Nanobody Swaps Against Serine/Arginine Repetitive Matrix Protein 2

The target is serine/arginine repetitive matrix protein 2, from Streptomyces; the sequence shown may be one domain of it.

Target: MTATASGTESQSVDSASGSPTDSATATPSGQVPAGYRVEHDGKGFTIAVPVGWKRTERANGVFYATSGDGYLMQIYSITEPDTTPRESLDATSANLASAKSGYQEISLEDVPGEGGTGRTAAQLVYAYDKDGTGERRQVVDRAFTGADGLQYAVLIAGPAADWPRQEEHLKVALDFFQPGQ

Starting nanobody, the first template, numbered straight along the chain: EVQLVESGGGLVRAGGSLRLSCAASLRISPRSFNALGWFRQDPGKEREFVAAIAWSGDNTSYPDSVKGRFTISKDNARNAVYLQMNNLKPEDTAVYYCAVMDPESLYDSGLAYWGQGTQVTVSS

A model of the two together, with the target as the first chain:
Amino acid sequence: MTATASGTESQSVDSASGSPTDSATATPSGQVPAGYRVEHDGKGFTIAVPVGWKRTERANGVFYATSGDGYLMQIYSITEPDTTPRESLDATSANLASAKSGYQEISLEDVPGEGGTGRTAAQLVYAYDKDGTGERRQVVDRAFTGADGLQYAVLIAGPAADWPRQEEHLKVALDFFQPGQ
Amino acid sequence: EVQLVESGGGLVRAGGSLRLSCAASLRISPRSFNALGWFRQDPGKEREFVAAIAWSGDNTSYPDSVKGRFTISKDNARNAVYLQMNNLKPEDTAVYYCAVMDPESLYDSGLAYWGQGTQVTVSS
């Protein structure tokens, strides 16, 4: 049997030209999906967050989180020189594997960077059992170089049973991400 | 496995100062353990958050009970953090623990890495 599988390549990314023209399928930057709001955070960045998630600022970043269904979003900036997004997530996965009960690396991969910086981004998806309750958590963590040249990570954690909701939240969040300044 | 070793505890009079140290035996990546922190605990109670410092950059976090009196600092090359405690009060008496922290564990032990603790006793 000769299957002529033509490619499935709809990887048409057209942001390589110098024109600031969005493609016809792009979401306009001012028009956030229902259930989200665009947050102009006091730390200077802009991001879309689900409506009703509360902001908390901690040493390790800005968080937007629920109390009821156990979701959180973390926005964290990386100032360590000479570390790529992928290298950071490789180290994260290795350390979490030795630390977290029931740890499973689901995927760890390079992904296209946003904004044409010439730098790659990386994404880690993992799951683990939360100590004390046995609740299964699933987490998506995206590390990338922002348009300002600085490194960021945006992470969504929530119940494993809800996957891929964490990934959906991350996509919306990053569609509206703007670094500070 | 990560080993955290605290030192510098002791007995001090109210108004005095102590400096705690915590050394980690595992290289700490900014991303894998977003922060290191200090917690304190009375017997039979849950650990109370005292201070945290981001491993990348210099962001710190403190509860109101110690803000202005306690200062956390780090030495990334030595995988170490320090807690300078000034103007100590009897209510600061506790066992102080160092811990590595991740996004879901700033106020609990989401990671299982804790030191053995160092006693701080503040007398009137």

Every structure and every binding outcome here comes from a computer model's prediction; nothing has been measured at the bench.

1. Would the Ala35Thr + Asp108Trp variant hurt the binder's predicted grip on the target? Ala35 sits in CDR1, lightly brushing the target's loop residue Asn60. Asp108 sits in CDR3, just within reach of the target's Lys130. Yes, the model predicts much weaker binding, so the template stays as it was. It finds no dependable placement for either new side chain, so there are no new contacts to read. One plausible reason is that Trp is far bulkier than Asp and gives up a negative charge beside a lysine, but this round can't split the pair.

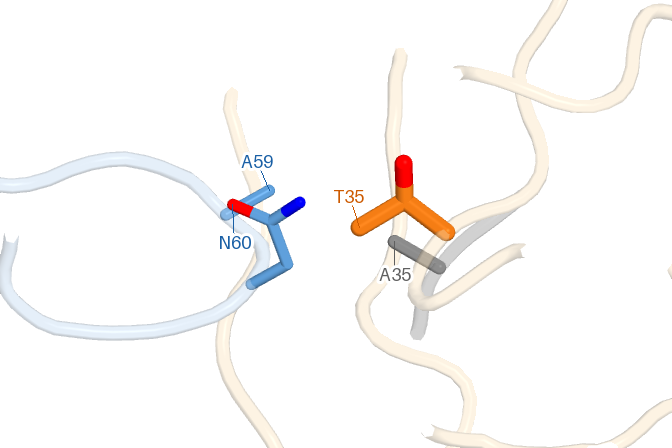
Close-up of Ala35Thr, with the old side chain in gray, the new one in orange and the target's residues, Ala59 and Asn60, in blue. Here and below, any dashes link polar atoms that lie close in one sampled model; a bond that most other predictions lack is treated as absent in the text.

2. When comparing with the template, is the Ser56Leu version predicted to bind the target better? Ser56, in CDR2, is well occupied: its side chain hydrogen-bonds to both the side chain and the backbone of the target's Thr79, while its own backbone bonds to the target's Tyr76, which it also sits against. No, binding is predicted to decline clearly, and the template is unchanged. Where Leu56 would settle is unclear in the model. The likely cost is polarity, since leucine's side chain can't form the hydrogen bonds that serine made to Thr79.

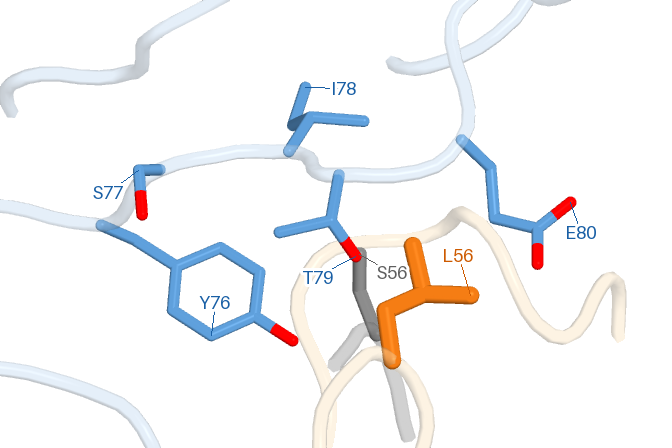
Close-up of Ser56Leu, with target residues Tyr76, Ser77, Ile78, Thr79 and Glu80.

3. Rank Glu104Lys against the template: which is predicted to bind the target more strongly? Glu104, in CDR3, forms a salt bridge with the target's Arg137 and a hydrogen bond with its Tyr128, and rests against Leu72 and Ala157. The template is predicted to bind far more strongly, and it remains in place. Lys104 gets no reliable position in the model. Charge offers a simple explanation: lysine would bring a positive group towards Arg137, where the glutamate had been its opposite.

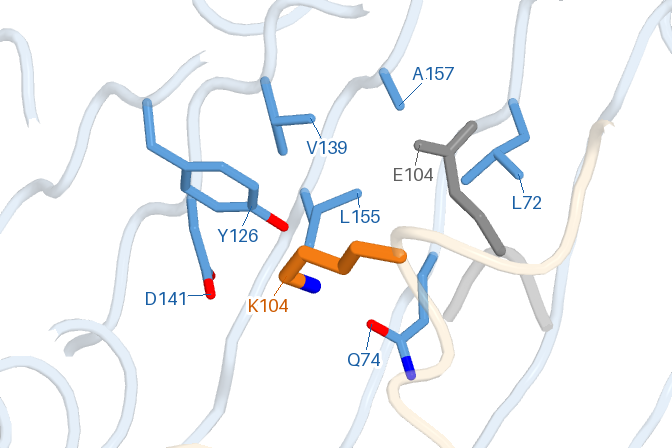
Close-up of Glu104Lys, the variant laid onto the earlier design's pose, with target residues Leu72, Gln74, Tyr126, Val139, Asp141, Leu155 and Ala157.

4. Worried that Pro103Asn + Glu104Trp might wreck the predicted binding? These are CDR3 neighbors. Pro103 nestles against the target's Phe63, Gln74 and Leu155, and Glu104 holds the Arg137 salt bridge, the Tyr128 hydrogen bond and the contacts with Leu72 and Ala157. The worry is justified: binding is predicted to worsen greatly, and the template stands. Neither new residue is placed with any certainty. The double swap replaces a compact nonpolar residue with a polar one and a charged residue with a large aromatic one; either could be at fault.

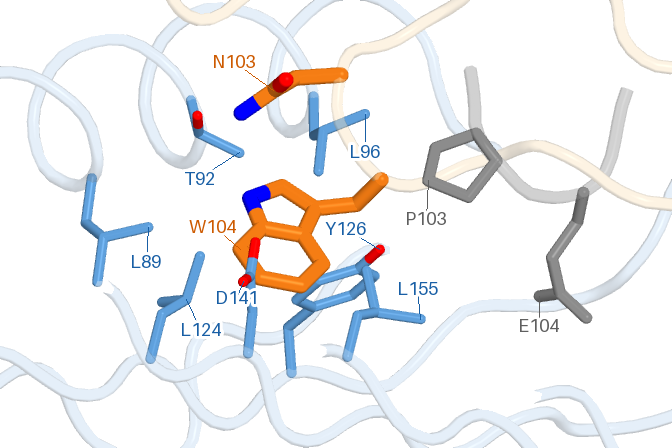
Close-up of Pro103Asn and Glu104Trp, the variant laid onto the earlier design's pose, with target residues Leu89, Thr92, Leu96, Leu124, Tyr126, Asp141 and Leu155.

5. Should Ser32Thr be considered a predicted gain-of-binding variant? Ser32, in CDR1, lies along a target helix. Its backbone hydrogen-bonds to Thr92, its side chain bonds to Asn95, and it sits against both. No, the predicted effect is neutral, and the template keeps its serine. Thr32 still rests on Thr92 and Asn95, though the hydrogen bonds are no longer seen. Elsewhere, Ala35 gains contact with the target's Asn60 while Tyr107 loses Arg58. Threonine is serine plus one methyl group, so a small effect is unsurprising.

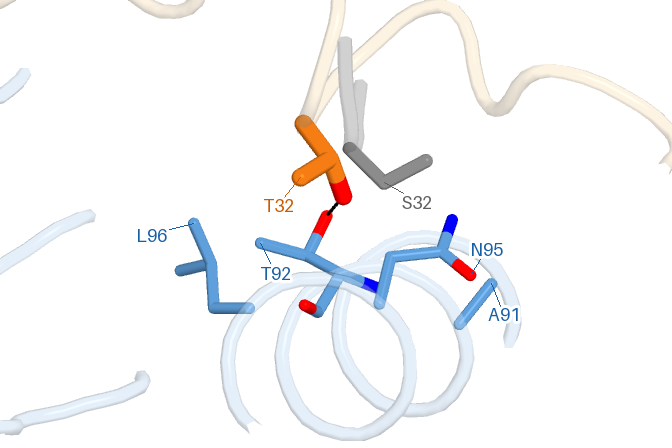
Close-up of Ser32Thr, with target residues Ala91, Thr92, Asn95 and Leu96.

6. Would the Pro103Tyr variant hurt the binder's predicted grip on the target? In this round Pro103 changes alone, giving up its fit against the target's Phe63, Gln74 and Leu155. Yes, it is expected to weaken binding plainly, and proline stays in the template. The model can't say with confidence where Tyr103 goes. Size is the likeliest problem: a tyrosine needs much more room than the compact proline it replaces.

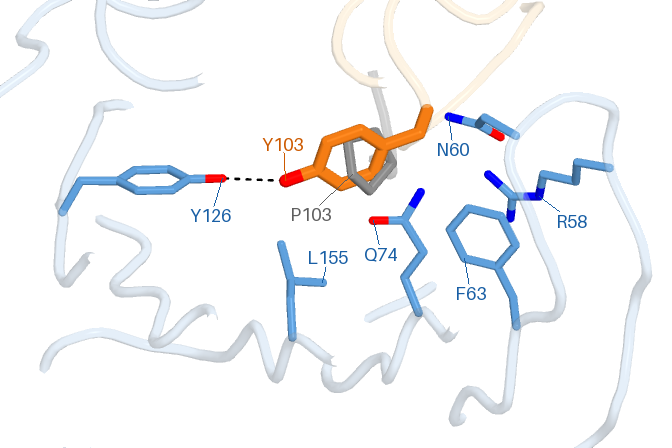
Close-up of Pro103Tyr, with target residues Arg58, Asn60, Phe63, Gln74, Tyr126 and Leu155.

7. When comparing with the template, is Gly57Tyr predicted to bind the target any better? Gly57, in CDR2, has no side chain to offer; its contribution is a backbone hydrogen bond to the target's Thr79. No, binding is predicted to decline clearly, and the template is kept. Tyr57 has no trustworthy position. A large ring introduced where there was only hydrogen may crowd this close backbone contact.

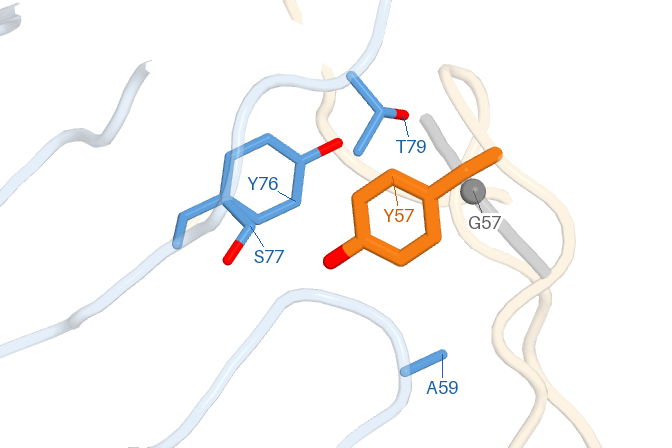
Close-up of Gly57Tyr, with target residues Ala59, Tyr76, Ser77 and Thr79.

8. Rank Leu111Trp + Tyr113Phe against the template: which is predicted to bind the target more strongly? Both positions are late in CDR3. Leu111 has no steady contact with the target, while the Tyr113 side chain hydrogen-bonds to the backbone of the target's Ser98 and rests on Ser98 and Ala99. The template comes out far stronger in the prediction and carries on. Neither new side chain is reliably placed. Phenylalanine lacks the hydroxyl that tyrosine uses for hydrogen bonding, which may matter, but the added bulk of Trp111 is just as open to blame.

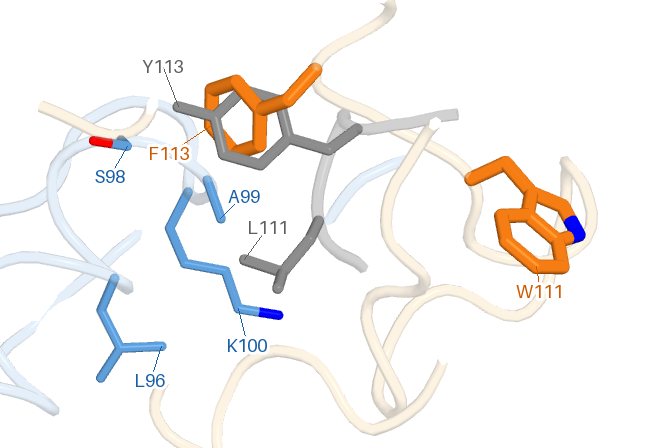
Close-up of Leu111Trp and Tyr113Phe, with target residues Leu96, Ser98, Ala99 and Lys100.

9. Worried that Glu104Gly might wreck the predicted binding? It removes the side chain that makes the salt bridge with the target's Arg137, the hydrogen bond with Tyr128 and the contacts with Leu72 and Ala157. No need: the swap is predicted to enhance binding, and Gly104 joins the template. The whole pose shifts. Gly104 now hydrogen-bonds through its backbone to the target's Gln74, Arg31 moves from Ile78 and Ser88 to Glu80, and Ala35 and Phe49 pick up Asn60 and Arg58. Ser32 loses its backbone bond to Thr92. Perhaps the absence of a side chain lets the loop settle more favorably.

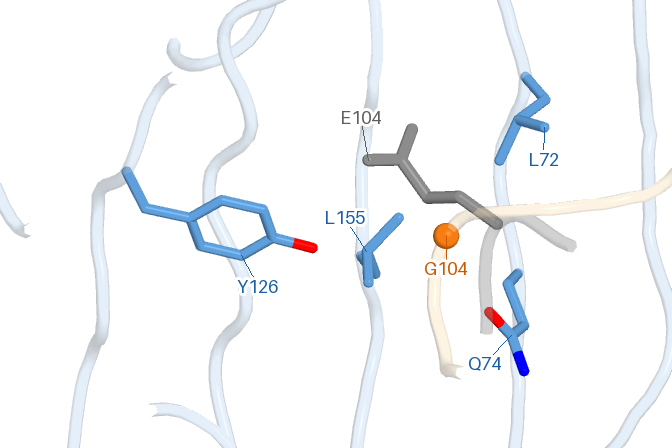
Close-up of Glu104Gly, the old binder laid onto the new pose, with target residues Leu72, Gln74, Tyr126 and Leu155.

10. Should Gly104Leu be considered a predicted gain-of-binding variant? The template's Gly104 touches the target through its backbone hydrogen bond to Gln74. No, it is predicted to lose a great deal of binding, so glycine stays. Leu104 can't be placed with confidence. Leucine restores bulk at a position that was emptied a round earlier, and that bulk probably no longer fits.

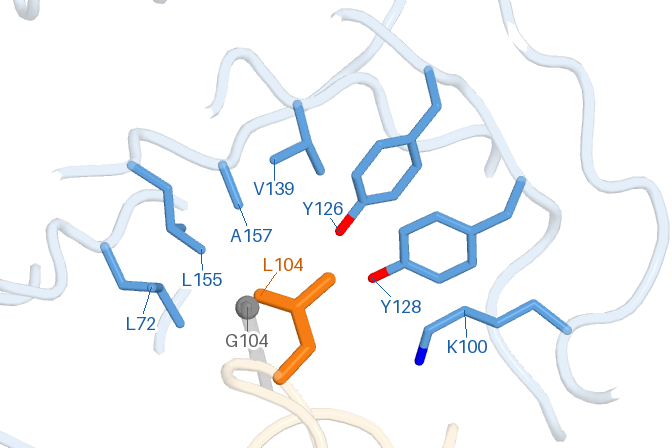
Close-up of Gly104Leu, with target residues Leu72, Lys100, Tyr126, Tyr128, Val139, Leu155 and Ala157.

11. Would the Phe33Tyr + Asn34Tyr variant hurt the binder's predicted grip on the target? In CDR1, Phe33 only grazes the target's Asn95, and Asn34 sits against Asn60. No, the pair is predicted to strengthen it, and both tyrosines enter the template. Tyr33 now lies against the target's Tyr76 and Ile78, and its side chain hydrogen-bonds to Thr92 and to the backbone of Ser88. Tyr34 bonds to Asn95. Nearby, Ile28 reaches Asn95, and Met101 meets Arg58 and bonds through its backbone to Asn60. The added hydroxyls plausibly help, though this round tests neither swap alone.

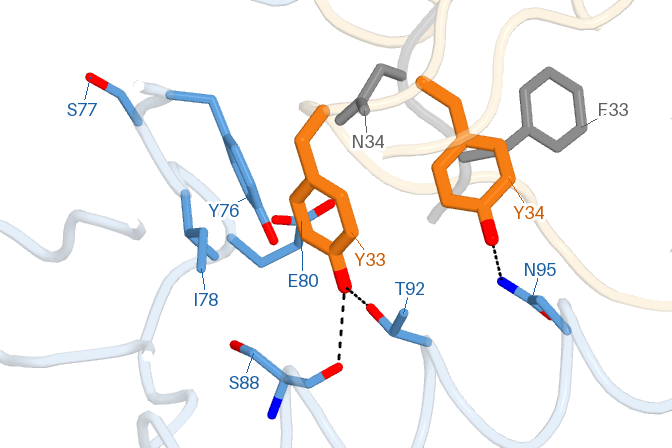
Close-up of Phe33Tyr and Asn34Tyr, the old binder laid onto the new pose, with target residues Tyr76, Ser77, Ile78, Glu80, Ser88, Thr92 and Asn95.

12. When comparing with the template, is Tyr33Met + Ser109Thr predicted to bind the target better? Tyr33 has the contacts just described, and Ser109, in CDR3, skims the target's Asp69, Lys130 and Asp131. No, binding is predicted to decline clearly, and the template holds. Met33 keeps Tyr76 and touches Thr92, but makes no hydrogen bonds; Thr109 still skims Lys130 and Asp131. Ser32 also loses a bond to Thr79, and Met101 its backbone bond to Asn60. The contacts don't show which swap is responsible.

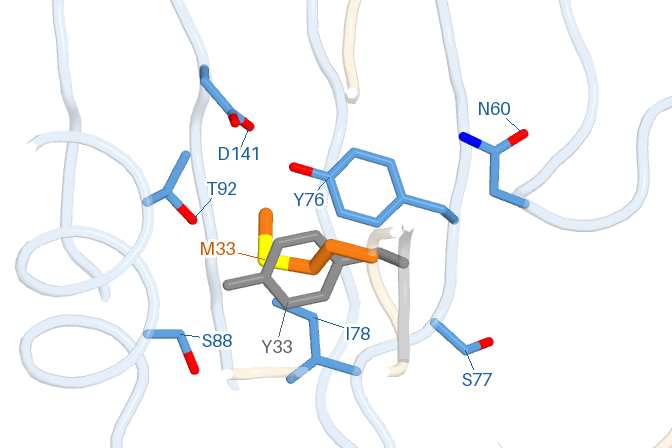
Close-up of Tyr33Met, with target residues Asn60, Tyr76, Ser77, Ile78, Ser88, Thr92 and Asp141.

13. Rank Tyr33Ser against the template: which is predicted to bind the target more strongly? The swap trims away the ring that lies on the target's Tyr76 and Ile78, along with the bonds to Thr92 and the Ser88 backbone. The variant is predicted to be stronger, and Ser33 enters the template beside Tyr34. Ser33 still touches Tyr76, and its backbone now hydrogen-bonds to Asn60 and Gln74. Arg31 gains Ala91 and Ser56 gains Glu80, while Met101 loses Asn60 and Ser105 loses Lys100. A smaller side chain may let the backbone come closer, though the contacts alone don't settle it.

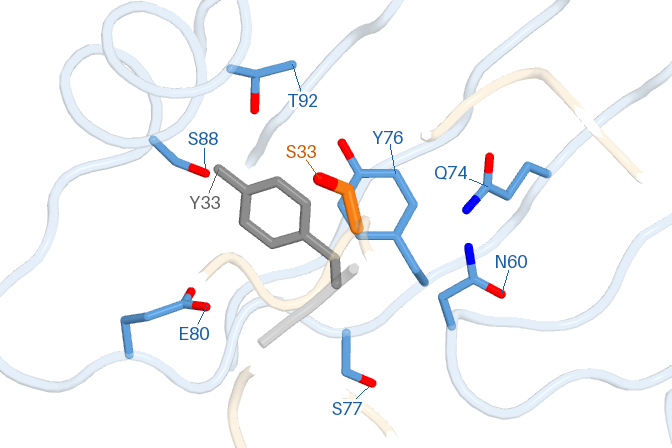
Close-up of Tyr33Ser, with target residues Asn60, Gln74, Tyr76, Ser77, Glu80, Ser88 and Thr92.

14. Worried that Pro103Glu might wreck the predicted binding? In the current pose, Pro103 makes only light contact with the target's Gln74, Thr92, Leu96, Tyr126 and Leu155. Yes, with reason: binding is predicted to worsen greatly, and proline stays. Glu103 actually gains hydrogen bonds to Tyr76 and Tyr126 and rests on Thr92, Leu96 and Leu155. But it also brings a negative charge close to the target's Asp141, a likely source of repulsion. Ile28 and Ser29 both lose Asn95 as well.

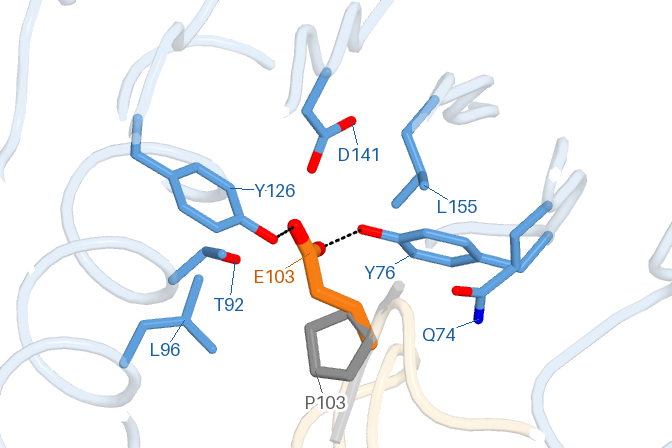
Close-up of Pro103Glu, with target residues Gln74, Tyr76, Thr92, Leu96, Tyr126, Asp141 and Leu155.

15. Should Ser61Gln + Ser109Tyr be considered a predicted gain-of-binding variant? Ser61, at the end of CDR2, rests on the target's Arg58 and hydrogen-bonds through its side chain to the backbone of Ala59. Ser109 still skims Asp69, Lys130 and Asp131. No, it is predicted to lose binding clearly, and both serines remain. Gln61 keeps its contacts and adds a bond to the backbone of Glu57, but Tyr109 has no steady contact at all. Ile28 and Ser29 again lose Asn95. Tyrosine's bulk may be the trouble, though the swaps are not separated.

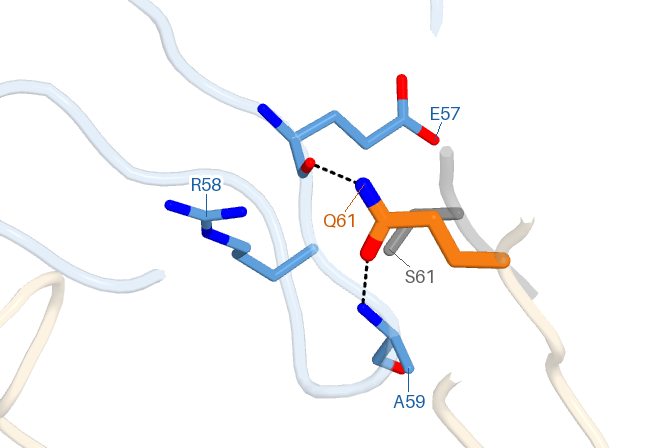
Close-up of Ser61Gln, with target residues Glu57, Arg58 and Ala59.

16. Would the Ser32Asn variant hurt the binder's predicted grip on the target? In this pose, the Ser32 side chain hydrogen-bonds to Glu80 and to both the side chain and the backbone of Thr79, and its backbone also bonds to Glu80. No, binding is predicted to hold steady, and the template keeps Ser32. Asn32 retains the Thr79 bonds and the backbone bond to Glu80, and adds contact with Ser77. Arg31 forms a salt bridge with Glu80. Swapping one small polar residue for another seems to preserve most of what matters here.

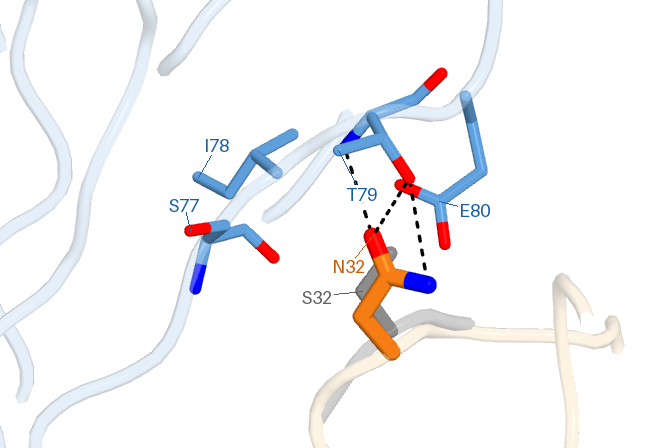
Close-up of Ser32Asn, with target residues Ser77, Ile78, Thr79 and Glu80.

17. When comparing with the template, is Ser56Phe + Asp102Glu predicted to bind the target better? Ser56 hydrogen-bonds to the target's Glu80 and sits against it; Asp102, in CDR3, forms a salt bridge with Lys100. Yes, stronger binding is predicted, and both swaps enter the template. The pose shifts again. Phe56 covers Glu80 and Pro81, while Glu102 leaves Lys100 to bond with Asn95 and rest on Leu96. Arg31 gains a salt bridge with Glu87, and Ser32 loses its side-chain bonds to Thr79. Phenylalanine's larger nonpolar surface may suit Pro81, but the two swaps can't be credited separately.

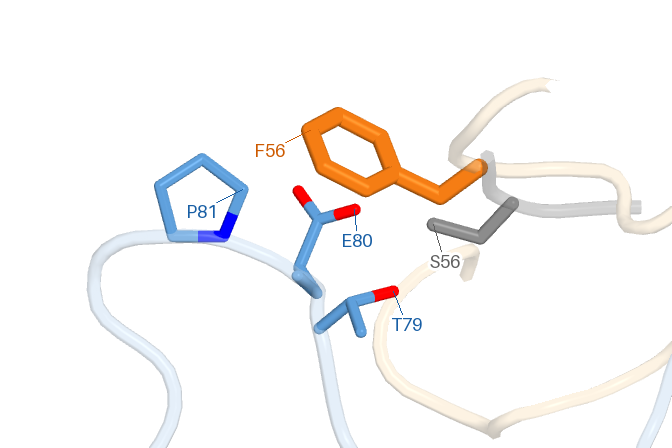
Close-up of Ser56Phe, with target residues Thr79, Glu80 and Pro81.

This last template is the best design overall, predicted to bind far better than the start. It carries Phe33Ser, Asn34Tyr, Ser56Phe, Asp102Glu and Glu104Gly: EVQLVESGGGLVRAGGSLRLSCAASLRISPRSSYALGWFRQDPGKEREFVAAIAWFGDNTSYPDSVKGRFTISKDNARNAVYLQMNNLKPEDTAVYYCAVMEPGSLYDSGLAYWGQGTQVTVSS

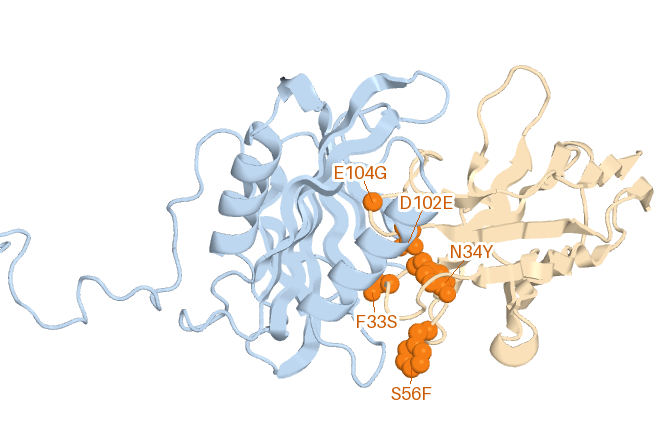
The whole final complex, target in pale blue and binder in pale orange, with the side chains that differ from the start as orange spheres.

What does this target want from a binder? In CDR3, the predictions favor a compact center. Position 104 wants glycine: Lys and Leu are each predicted to be much worse there, as is Trp alongside a second swap. Position 103 wants proline, with Tyr and Glu each predicted to be worse. Avoid bulk at both, and avoid adding negative charge near the target's Asp141.

In CDR1, small residues serve well in the predictions. Ser33 is the best choice tried, and position 32 tolerates Ser, Thr or Asn. Tyr34 arrived with another swap, so its own value is unproven. Arg31 is never changed, but its positive charge finds acidic partners on the target, finally Glu87.

In CDR2, keep Gly57 free of a large side chain. Position 56 depends on context: Leu is predicted to hurt the starting pose, while Phe is favored later, together with Glu102.

Around these, the final model leans on Asp108, which meets the target's Arg137, on Leu111 against Leu96, Tyr126 and Tyr128, and on Tyr113, which bonds to the backbone of Asn95. Swaps at 108, 111 and 113 were tried only in pairs, all predicted to be much worse, so the cautious course is to leave an acid, a medium-sized nonpolar residue and a tyrosine where they are.